The target is the nuclear export protein of influenza B virus: MADNMTTTQIEWRMKKMAIGSSTHSSSVLMKDIQSQFEQLKLRWESYPNLVKSTDYHQKRETIRLATEELYLLSKRIDDSILFHKTVIANSSIIADMIVSLSLLETLYEMKDVVEVYSRQCL

The starting binder is an antibody Fv: VH: EVQLVQSGAEVKKPGSSVKVSCKASGGSFDDYAISWVRQAPGQGLEWMGVIIPLPDIINYAQKFQGRVTITADESTSTAYMELSSLRSEDTAVYYCARKEGKNSALEYWGQGTLVTVSS VL: NFMLTQPHSVSESPGKTVTISCTRSSGRINAKIVQWYQQRPGSAPTTVIYEGNKRPSGVPDRFSGSIDSSSNSASLTISGLKTEDEADYYCQSFDGSSRVNVFGGGTKLTVL

Here is the predicted structure of the unmutated complex.
């Protein structure tokens, strides 16, 4: 179940992000997303044969949790992509635009990997 | 080697429901996702939804939300797709399809089930 | 929720090369989850390219896939066209955010 936020929801979310809207605050949020991504990637790649587990209940629960975690991380990445696209579109500060462009490329790379893992499940 | 064998063709009246089965055989059963895809006469492929039979994770295309129900019976290695409130535009060949392992492709396809909706 | 747009039909002579495009309408195309299927009349589809550029066993190397990030598109290229290549071709991808599969509209290839 994926939906697009309404214009009002986008404005509210951007206002919340603007409280920590400095380049410094954006870098801290990005590091949190990156840490979550690296932990998920490490866990995912250490389970190369999820369906070959001999513990049926462990296998079932691991797939369920991984699928939910992938979905939630994908949503976080999408929210951050939208935020940085908005900075690029509306900022008059060149340094902020350059930082957001760099972060956006990293976000797209993480999104691509998360999508591959999701497709491997589904 | 996995084979997907579907139930036979059906003729239905508008407003009724149809339930198509897809039995996996001829290889080791695994927990990878099973998708349902339909194709109206002379038209393209349309994805309807997916189930991972264990742990029973289900997702539907928005167009079919509320009308489609996809289930699985692990004891018989059979997935089911039920489409309700049938209309003439639901006339199509319905396929089940499955990935092999972590492969992204729908590698195994059933033979298709023709569902005809007419008065 | 994105669409994959393909040309409705393409035609080319035996021995020549054809390219079928598949353009993603929104969001960035992900090369690793793009598939191409061949479908002959009365038959279920079969995979000719998966994960953007990989061929399943038994698919001849004259079938190839590529991704163009700048046009947000994937391409299926068939060189050395044979009359047996006449079929419908579908691209397919996946949206991880909504967890749905998306098929392109299909392209009828005619070999004349």
């Amino acid at each position: 179940m994926a939906d697009n936020m309404t214009t009002t929801q986008i404005e509210w979310r951007m206002k919340k992000m603007a409280i920590g809207s400095s380049t410094h605050s954006s870098s801290v949020l990005m590091k949190d997303i990156q840490s979550q991504f690296e932990q998920l990637k490490l866990r995912w790649e250490s389970y190369p044969n999820l369906v070959k587990s001999t513990d049926y209940h462990q296998k079932r629960e691991t797939i369920r949790l991984a699928t939910e975690e992938l979905y939630l991380l994908s949503k976080r990445i999408d929210d951050s992509i939208l935020f940085h696209k908005t900075v690029i579109a509306n900022s008059s500060i060149i340094a902020d635009m350059i930082v957001s462009l760099s972060l956006l490329e990293t976000l797209y790379e993480m999104k691509d990997v998360v999508e591959v893992y999701s497709r491997q499940c589904l | 080697e996995v084979q997907l064998v579907q139930s036979g063709a059906e003729v239905k009246k508008p407003g009724s429901s149809v339930k198509v089965s897809c039995k996996a055989s001829g290889g080791s059963f695994d927990d990878y996702a099973i998708s349902w895809v339909r194709q109206a006469p002379g038209q393209g492929l349309e994805w309807m939804g997916v189930i991972i039979p264990l742990p029973d994770i289900i997702n539907y295309a928005q167009k079919f939300q509320g009308r489609v129900t996809i289930t699985a019976d692990e004891s018989t290695s059979t997935a089911y797709m039920e489409l309700s409130s049938l209309r003439s535009e639901d006339t199509a060949v319905y396929y089940c399809a499955r990935k092999e392992g972590k492969n992204s492709a729908l590698e195994y396809w059933g033979q298709g089930t023709l569902v005809t909706v007419s008065s | 929720n994105f669409m994959l747009t393909q040309p409705h039909s393409v035609s080319e002579s035996p021995g020549k090369t054809v390219t079928i495009s598949c353009t993603r309408s929104s969001g960035r195309i992900n090369a690793k989850i793009v598939q191409w299927y061949q479908q002959r009349p009365g038959s279920a589809p079969t995979t000719v390219i998966y994960e953007g550029n990989k061929r399943p066993s038994g698919v001849p190397d004259r079938f190839s896939g590529s991704i163009d990030s700048s046009s947000n598109s994937a391409s299926l290229t068939i060189s050395g066209l044979k009359t047996e290549d006449e079929a419908d071709y579908y691209c397919q991808s996946f949206d991880g955010s909504s967890r749905v599969n998306v098929f392109g509209g299909g392209t009828k290839l005619t070999v004349l």

The site is almost entirely helical. On the VH side, the target presents a basic stretch, with Lys59, Arg60 and Arg64 around the hydrophobic Ile63. VL faces the acidic target residues Asp78, Glu105, Asp112 and Glu115. Both chains reach the target's C-terminal end, including Arg119 and Leu122.

Binder residues carry a VH or VL label, and numbering runs sequentially along each chain instead of following an antibody scheme. Each mutant is compared with the baseline, the best design so far. All structures and binding effects here are computed and scored by a model, not measured.

## VH Ala33 to Met

Mutating VH alanine 33 to methionine, in CDR-H1, leaves the score about level. Alanine already rests against target Leu122, and the longer methionine does the same without finding another partner. The extra hydrophobic bulk seems to add little, and the starting design remains the baseline.

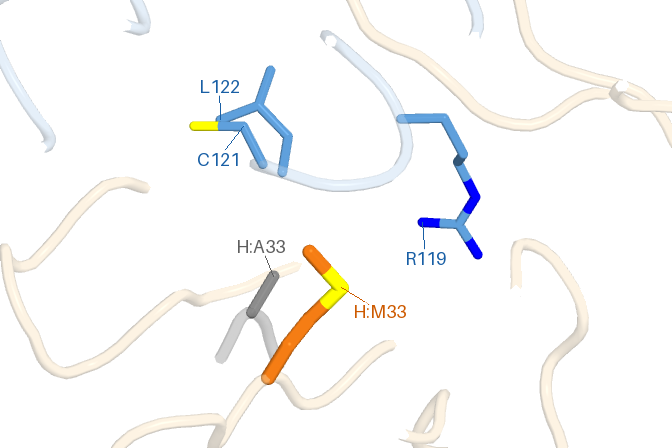
VH alanine 33 (gray) to methionine (orange), with target Arg119, Cys121 and Leu122 in blue. Only one of the repeated predictions is pictured each time, with dashes for its possible hydrogen bonds; the text goes by what most predictions agree on, which may be fewer bonds.

## VL Asn30 to Lys

In CDR-L1, VL asparagine 30 to lysine is expected to neither help nor hurt. Asparagine hydrogen-bonds to target Glu115 and the backbone of target Asp112, while lysine forms salt bridges with both residues. Trading one set of polar contacts for another may be an even exchange, since charged groups are costly to take out of water. Asparagine stays.

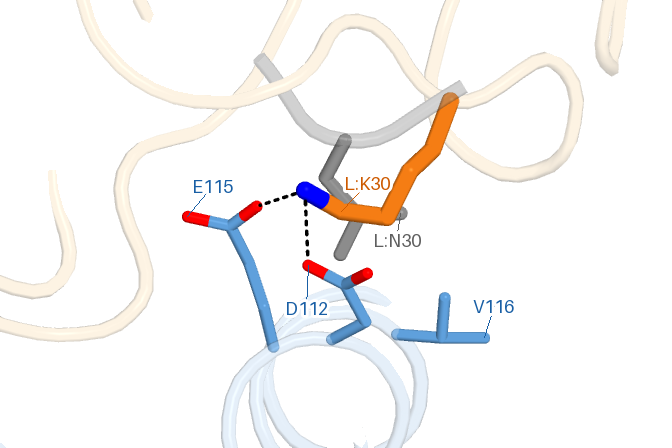
VL asparagine 30 to lysine, beside target Asp112, Glu115 and Val116.

## VH Lys99 to Glu

VH lysine 99 to glutamate, a charge reversal in CDR-H3, scores about the same as the baseline. Lysine lies against target Arg119, Gln120 and Leu122 and hydrogen-bonds to the Gln120 backbone. Glutamate keeps only target Arg119, now with a salt bridge, and the binder shifts on the target. The new charge pair plausibly just offsets what is lost, and the mutation is not kept.

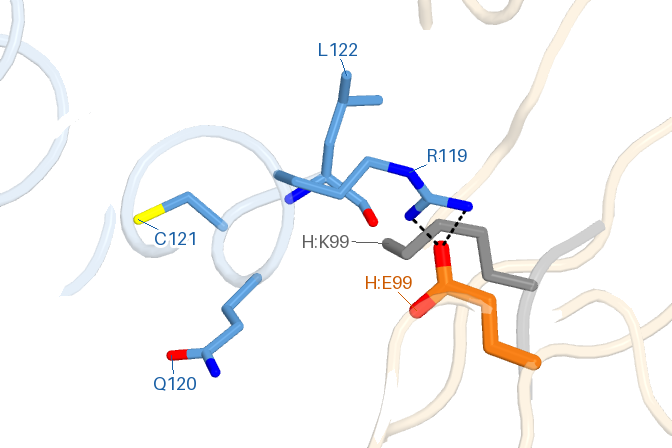
VH lysine 99 to glutamate, with target Arg119 through Leu122.

## VH Pro55 to Trp

With VH proline 55 mutated to tryptophan, the Fv is expected to be a far weaker binder. This CDR-H2 proline nestles against target Arg60, Ile63 and Arg64. The mutant cannot be placed reliably on the target, so its contacts tell us nothing. A reasonable guess is that the large indole ring has no room against the helix. The baseline is unchanged.

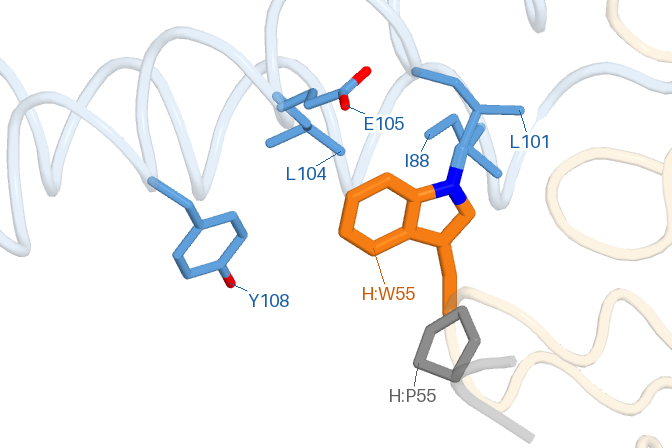
VH proline 55 to tryptophan, with the old binder overlaid on the mutant's pose near target Ile88, Leu101, Leu104, Glu105 and Tyr108.

## VH Pro55 to Gly

VH proline 55 to glycine is expected to help. The ring's packing gives way to a hydrogen bond from the glycine backbone to target Arg64. Nearby, VH Leu54 gains contact with target Lys59 and Ile63, and VH Ile52 with target Cys121, although VH Asp31 loses its salt bridge to target Lys59. Small, flexible glycine probably lets the loop settle more snugly against the helix. This mutant becomes the baseline.

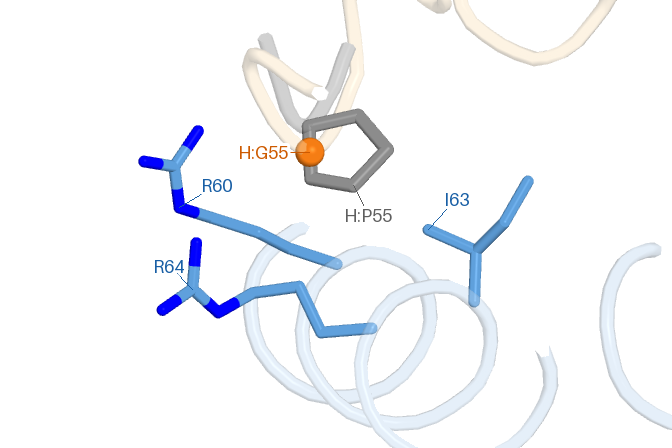
VH proline 55 to glycine, facing target Arg60, Ile63 and Arg64.

## VH Gly55 to Glu

The mutant with VH glycine 55 changed to glutamate is far inferior by the score. An acid looks like a natural partner for target Arg60 and Arg64, but this one pairs with neither and leans on target Ile63. The backbone hydrogen bond disappears, as does the packing that VH Ile52 and Leu54 had gained. The side chain appears to disturb the loop's fit, so glycine stays.

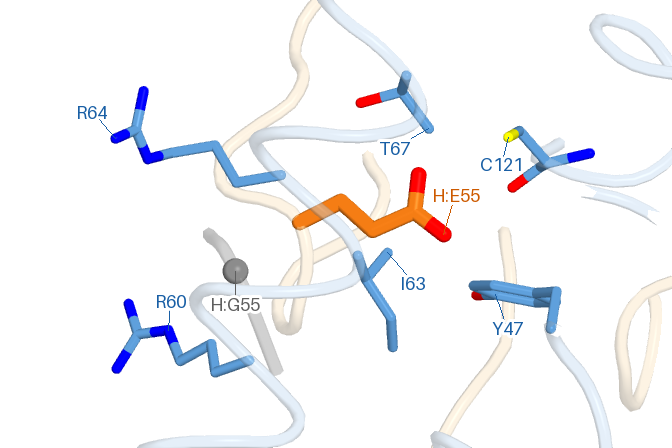
VH glycine 55 to glutamate, among target residues including Arg60, Ile63, Arg64 and Cys121.

## VL Ser97 to Lys

In CDR-L3, VL serine 97 to lysine is expected to hurt. Serine hydrogen-bonds to target Asp78 in this baseline. Lysine only grazes target Tyr71 and Asp78 and forms no salt bridge, perhaps because it is too long to put its charge where the hydroxyl sat. Serine is retained.

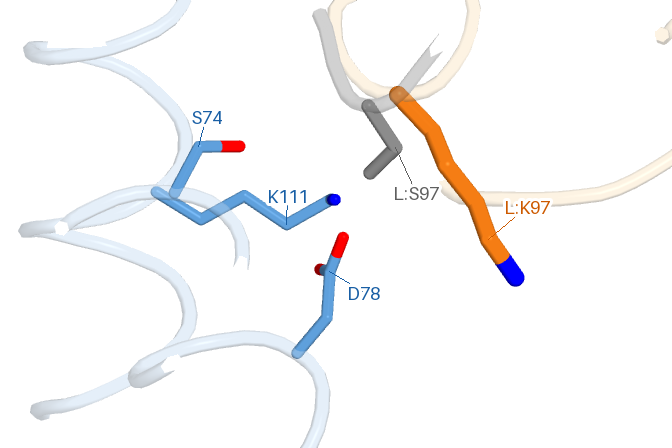
VL serine 97 to lysine, near target Ser74, Asp78 and Lys111.

## VL Asn101 to Asp

Changing VL asparagine 101 to aspartate, also in CDR-L3, gives a mutant that is superior by the score. A hydrogen bond to target Arg119 becomes a salt bridge. Aspartate is nearly the same shape as asparagine, so it likely adds charge attraction to a contact that is already well positioned. The new baseline carries both VH Gly55 and VL Asp101.

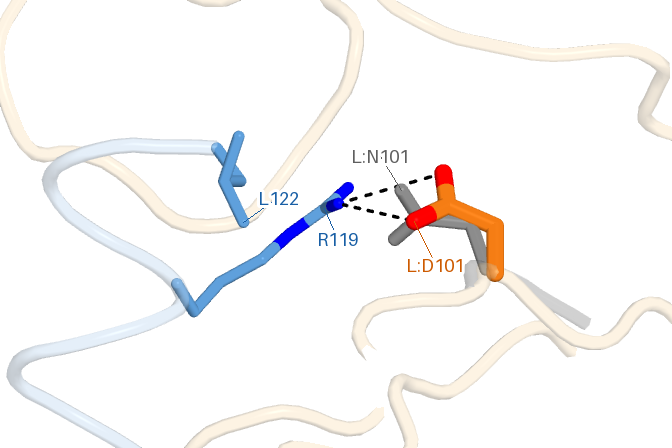
VL asparagine 101 to aspartate, with target Arg119 and Leu122.

## VH Gly55 to Asp

VH glycine 55 to aspartate is expected to make a weaker binder. Aspartate merely brushes target Arg60, Ile63 and Arg64, and the backbone hydrogen bond to Arg64 is gone. VH Ile52 again loses target Cys121, and VH Leu54 loses target Tyr56 and Ile63. Even a short acid seems to cost more in fit than it returns in charge, and it is set aside.

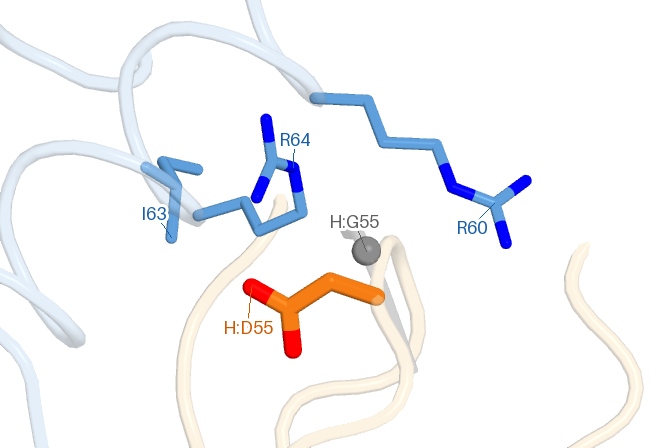
VH glycine 55 to aspartate, alongside target Arg60, Ile63 and Arg64.

## VL Ser97 to Asn

VL serine 97 to asparagine is inferior by the score. In the current baseline, serine hydrogen-bonds to target Ser74, Asp78 and Lys111, whereas asparagine holds on to Lys111 alone. Being polar is apparently not enough, as the larger amide does not reproduce the hydroxyl's network. The baseline stands.

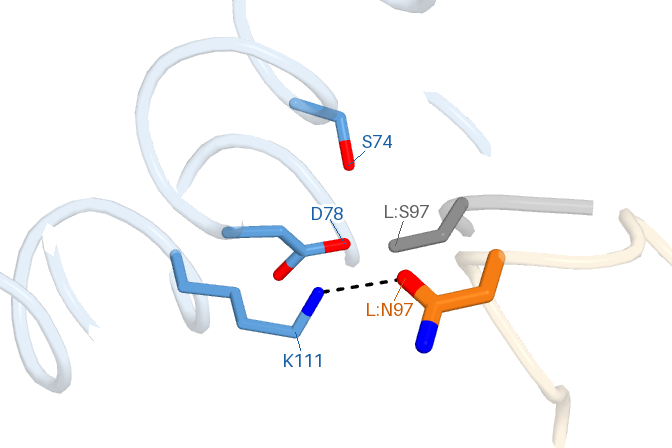
VL serine 97 to asparagine, with target Ser74, Asp78 and Lys111.

## VL Ser97 to Lys, alongside VL Asp101

Made on the baseline that now includes VL Asp101, VL serine 97 to lysine is again expected to hurt. Serine's hydrogen bonds to target Ser74, Asp78 and Lys111 are replaced by glancing contact with target Tyr71 and Asp78. A similar result in both backgrounds suggests a local misfit, and lysine is dropped.

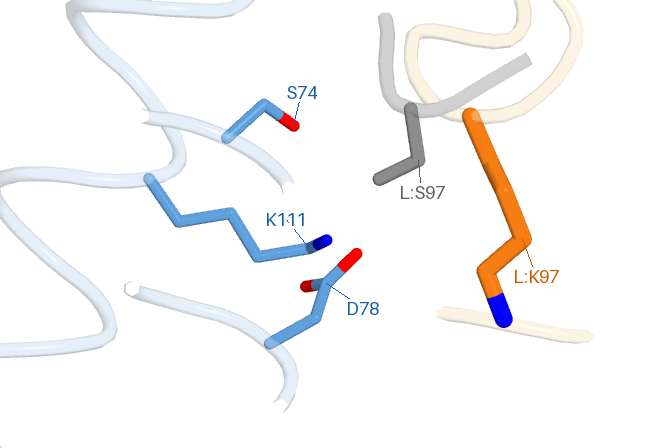
VL serine 97 to lysine, shown against target Ser74, Asp78 and Lys111.

## VH Ile52 to Tyr

Back in CDR-H2, VH isoleucine 52 to tyrosine is expected to help slightly. Tyrosine keeps isoleucine's contacts with target Cys121 and Leu122 and also reaches target Ile63, spanning the gap between the helix and the C-terminus. Some contacts go in return: VH Gly55 loses its hydrogen bond to target Arg64, and VH Ile57 comes away from target Ile63 and Arg64. That trade may explain why the gain is small. Tyrosine joins the baseline.

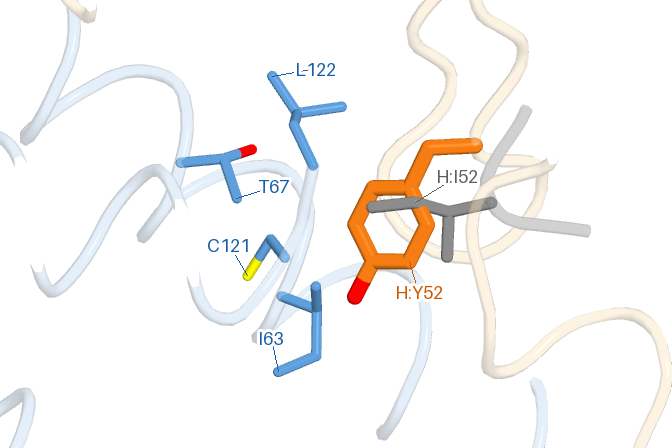
VH isoleucine 52 to tyrosine, amid target Ile63, Thr67, Cys121 and Leu122.

## VH Val50 to Leu

Mutating VH valine 50 to leucine, in the same CDR, is expected to weaken binding. Valine touches target Leu122, but leucine, though longer, makes no consistent contact with the target. VH Tyr32 and Ala33 form new contacts with target Leu122, while VH Asp30 and Leu54 lose contacts along the helix. Valine's compact, beta-branched shape may suit this spot better, and it stays.

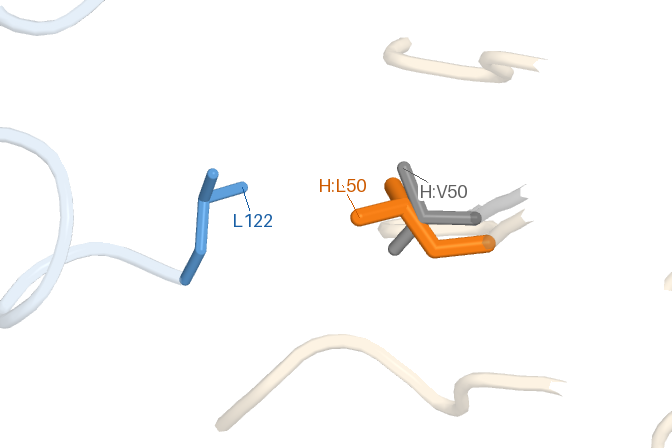
VH valine 50 to leucine, with target Leu122.

## VH Asp56 to Tyr

VH aspartate 56 to tyrosine makes no appreciable difference to the score. The CDR-H2 aspartate lies against target Arg64, and tyrosine extends that contact to target Arg60. Aromatic rings sit well against arginine, but giving up a negative charge by this basic patch may cancel the benefit. The baseline keeps aspartate.

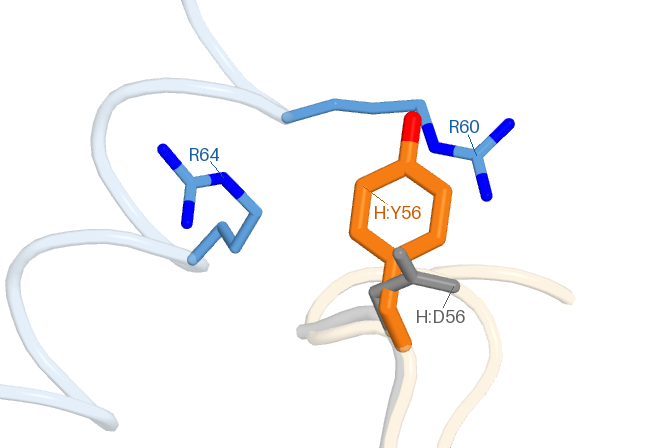
VH aspartate 56 to tyrosine, next to target Arg60 and Arg64.

## VL Ser97 to His

The VL serine 97 to histidine mutant is inferior by the score. Here serine hydrogen-bonds to target Ser74 and Asp78 and, through its backbone, to target Lys75. Histidine still bonds to all of them, in a different arrangement, and also touches target Met1, so its own contacts do not explain the drop. Losses elsewhere, including the salt bridge from VL Arg28 to target Glu105, hint that fitting the ring disturbs the wider interface. Serine remains.

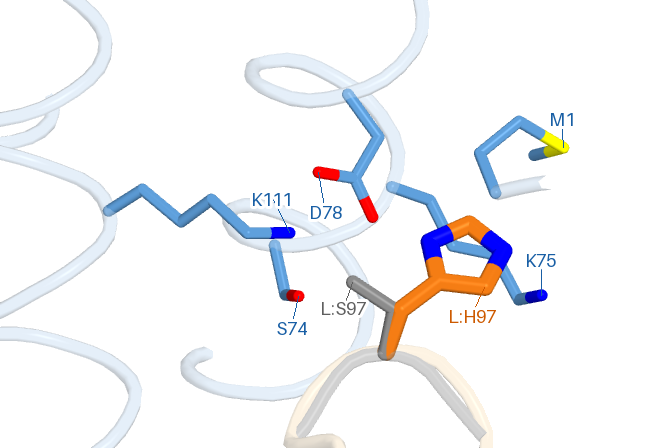
VL serine 97 to histidine, with target Met1, Ser74, Lys75, Asp78 and Lys111.

## What this target wants

The best design combines VH proline 55 to glycine, VL asparagine 101 to aspartate and VH isoleucine 52 to tyrosine. It is expected to be a far stronger binder than the starting Fv, and its interface is modelled with confidence.

Its sequence is: VH: EVQLVQSGAEVKKPGSSVKVSCKASGGSFDDYAISWVRQAPGQGLEWMGVIYPLGDIINYAQKFQGRVTITADESTSTAYMELSSLRSEDTAVYYCARKEGKNSALEYWGQGTLVTVSS VL: NFMLTQPHSVSESPGKTVTISCTRSSGRINAKIVQWYQQRPGSAPTTVIYEGNKRPSGVPDRFSGSIDSSSNSASLTISGLKTEDEADYYCQSFDGSSRVDVFGGGTKLTVL

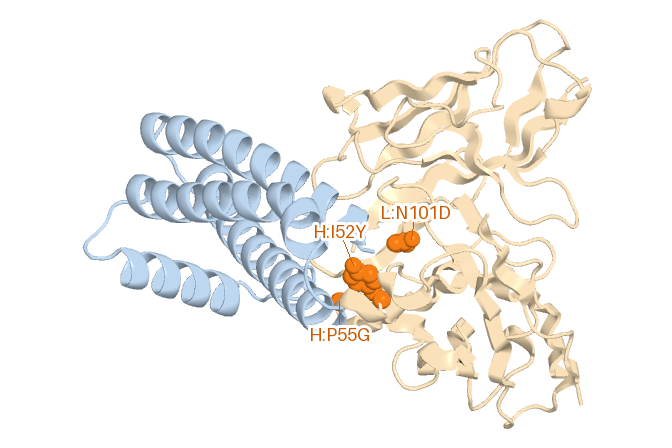
The whole final complex, with the target in pale blue, the binder in pale orange and the side chains that differ from the start as orange spheres.

The predictions favor a binder that surrounds the target's C-terminal end. Target Leu122 sits among hydrophobic side chains, including VH Ala33, Val50, Tyr52 and Ile57 and VL Phe94, with a slight preference for tyrosine at VH 52, which also reaches target Ile63. Target Arg119 favors a short acid at VL 101, and is also held by VH Lys99 and Ser104. VL Arg28 and Asn30 supply basic and polar partners for the target's acidic Glu105, Asp112 and Glu115.

At VH 55 and VL 97, the predictions favor small residues. Glycine is the best of those tried at VH 55, facing the target's basic helix, where tryptophan, glutamate and aspartate are all expected to hurt. Serine is preferred at VL 97, by target Ser74 and Asp78, over lysine, asparagine and histidine. Avoid enlarging these positions or swapping VH Val50 for leucine, and do not count on an opposite charge nearby to justify a mutation. The one added charge predicted to help keeps the shape of a side chain already in contact with its partner.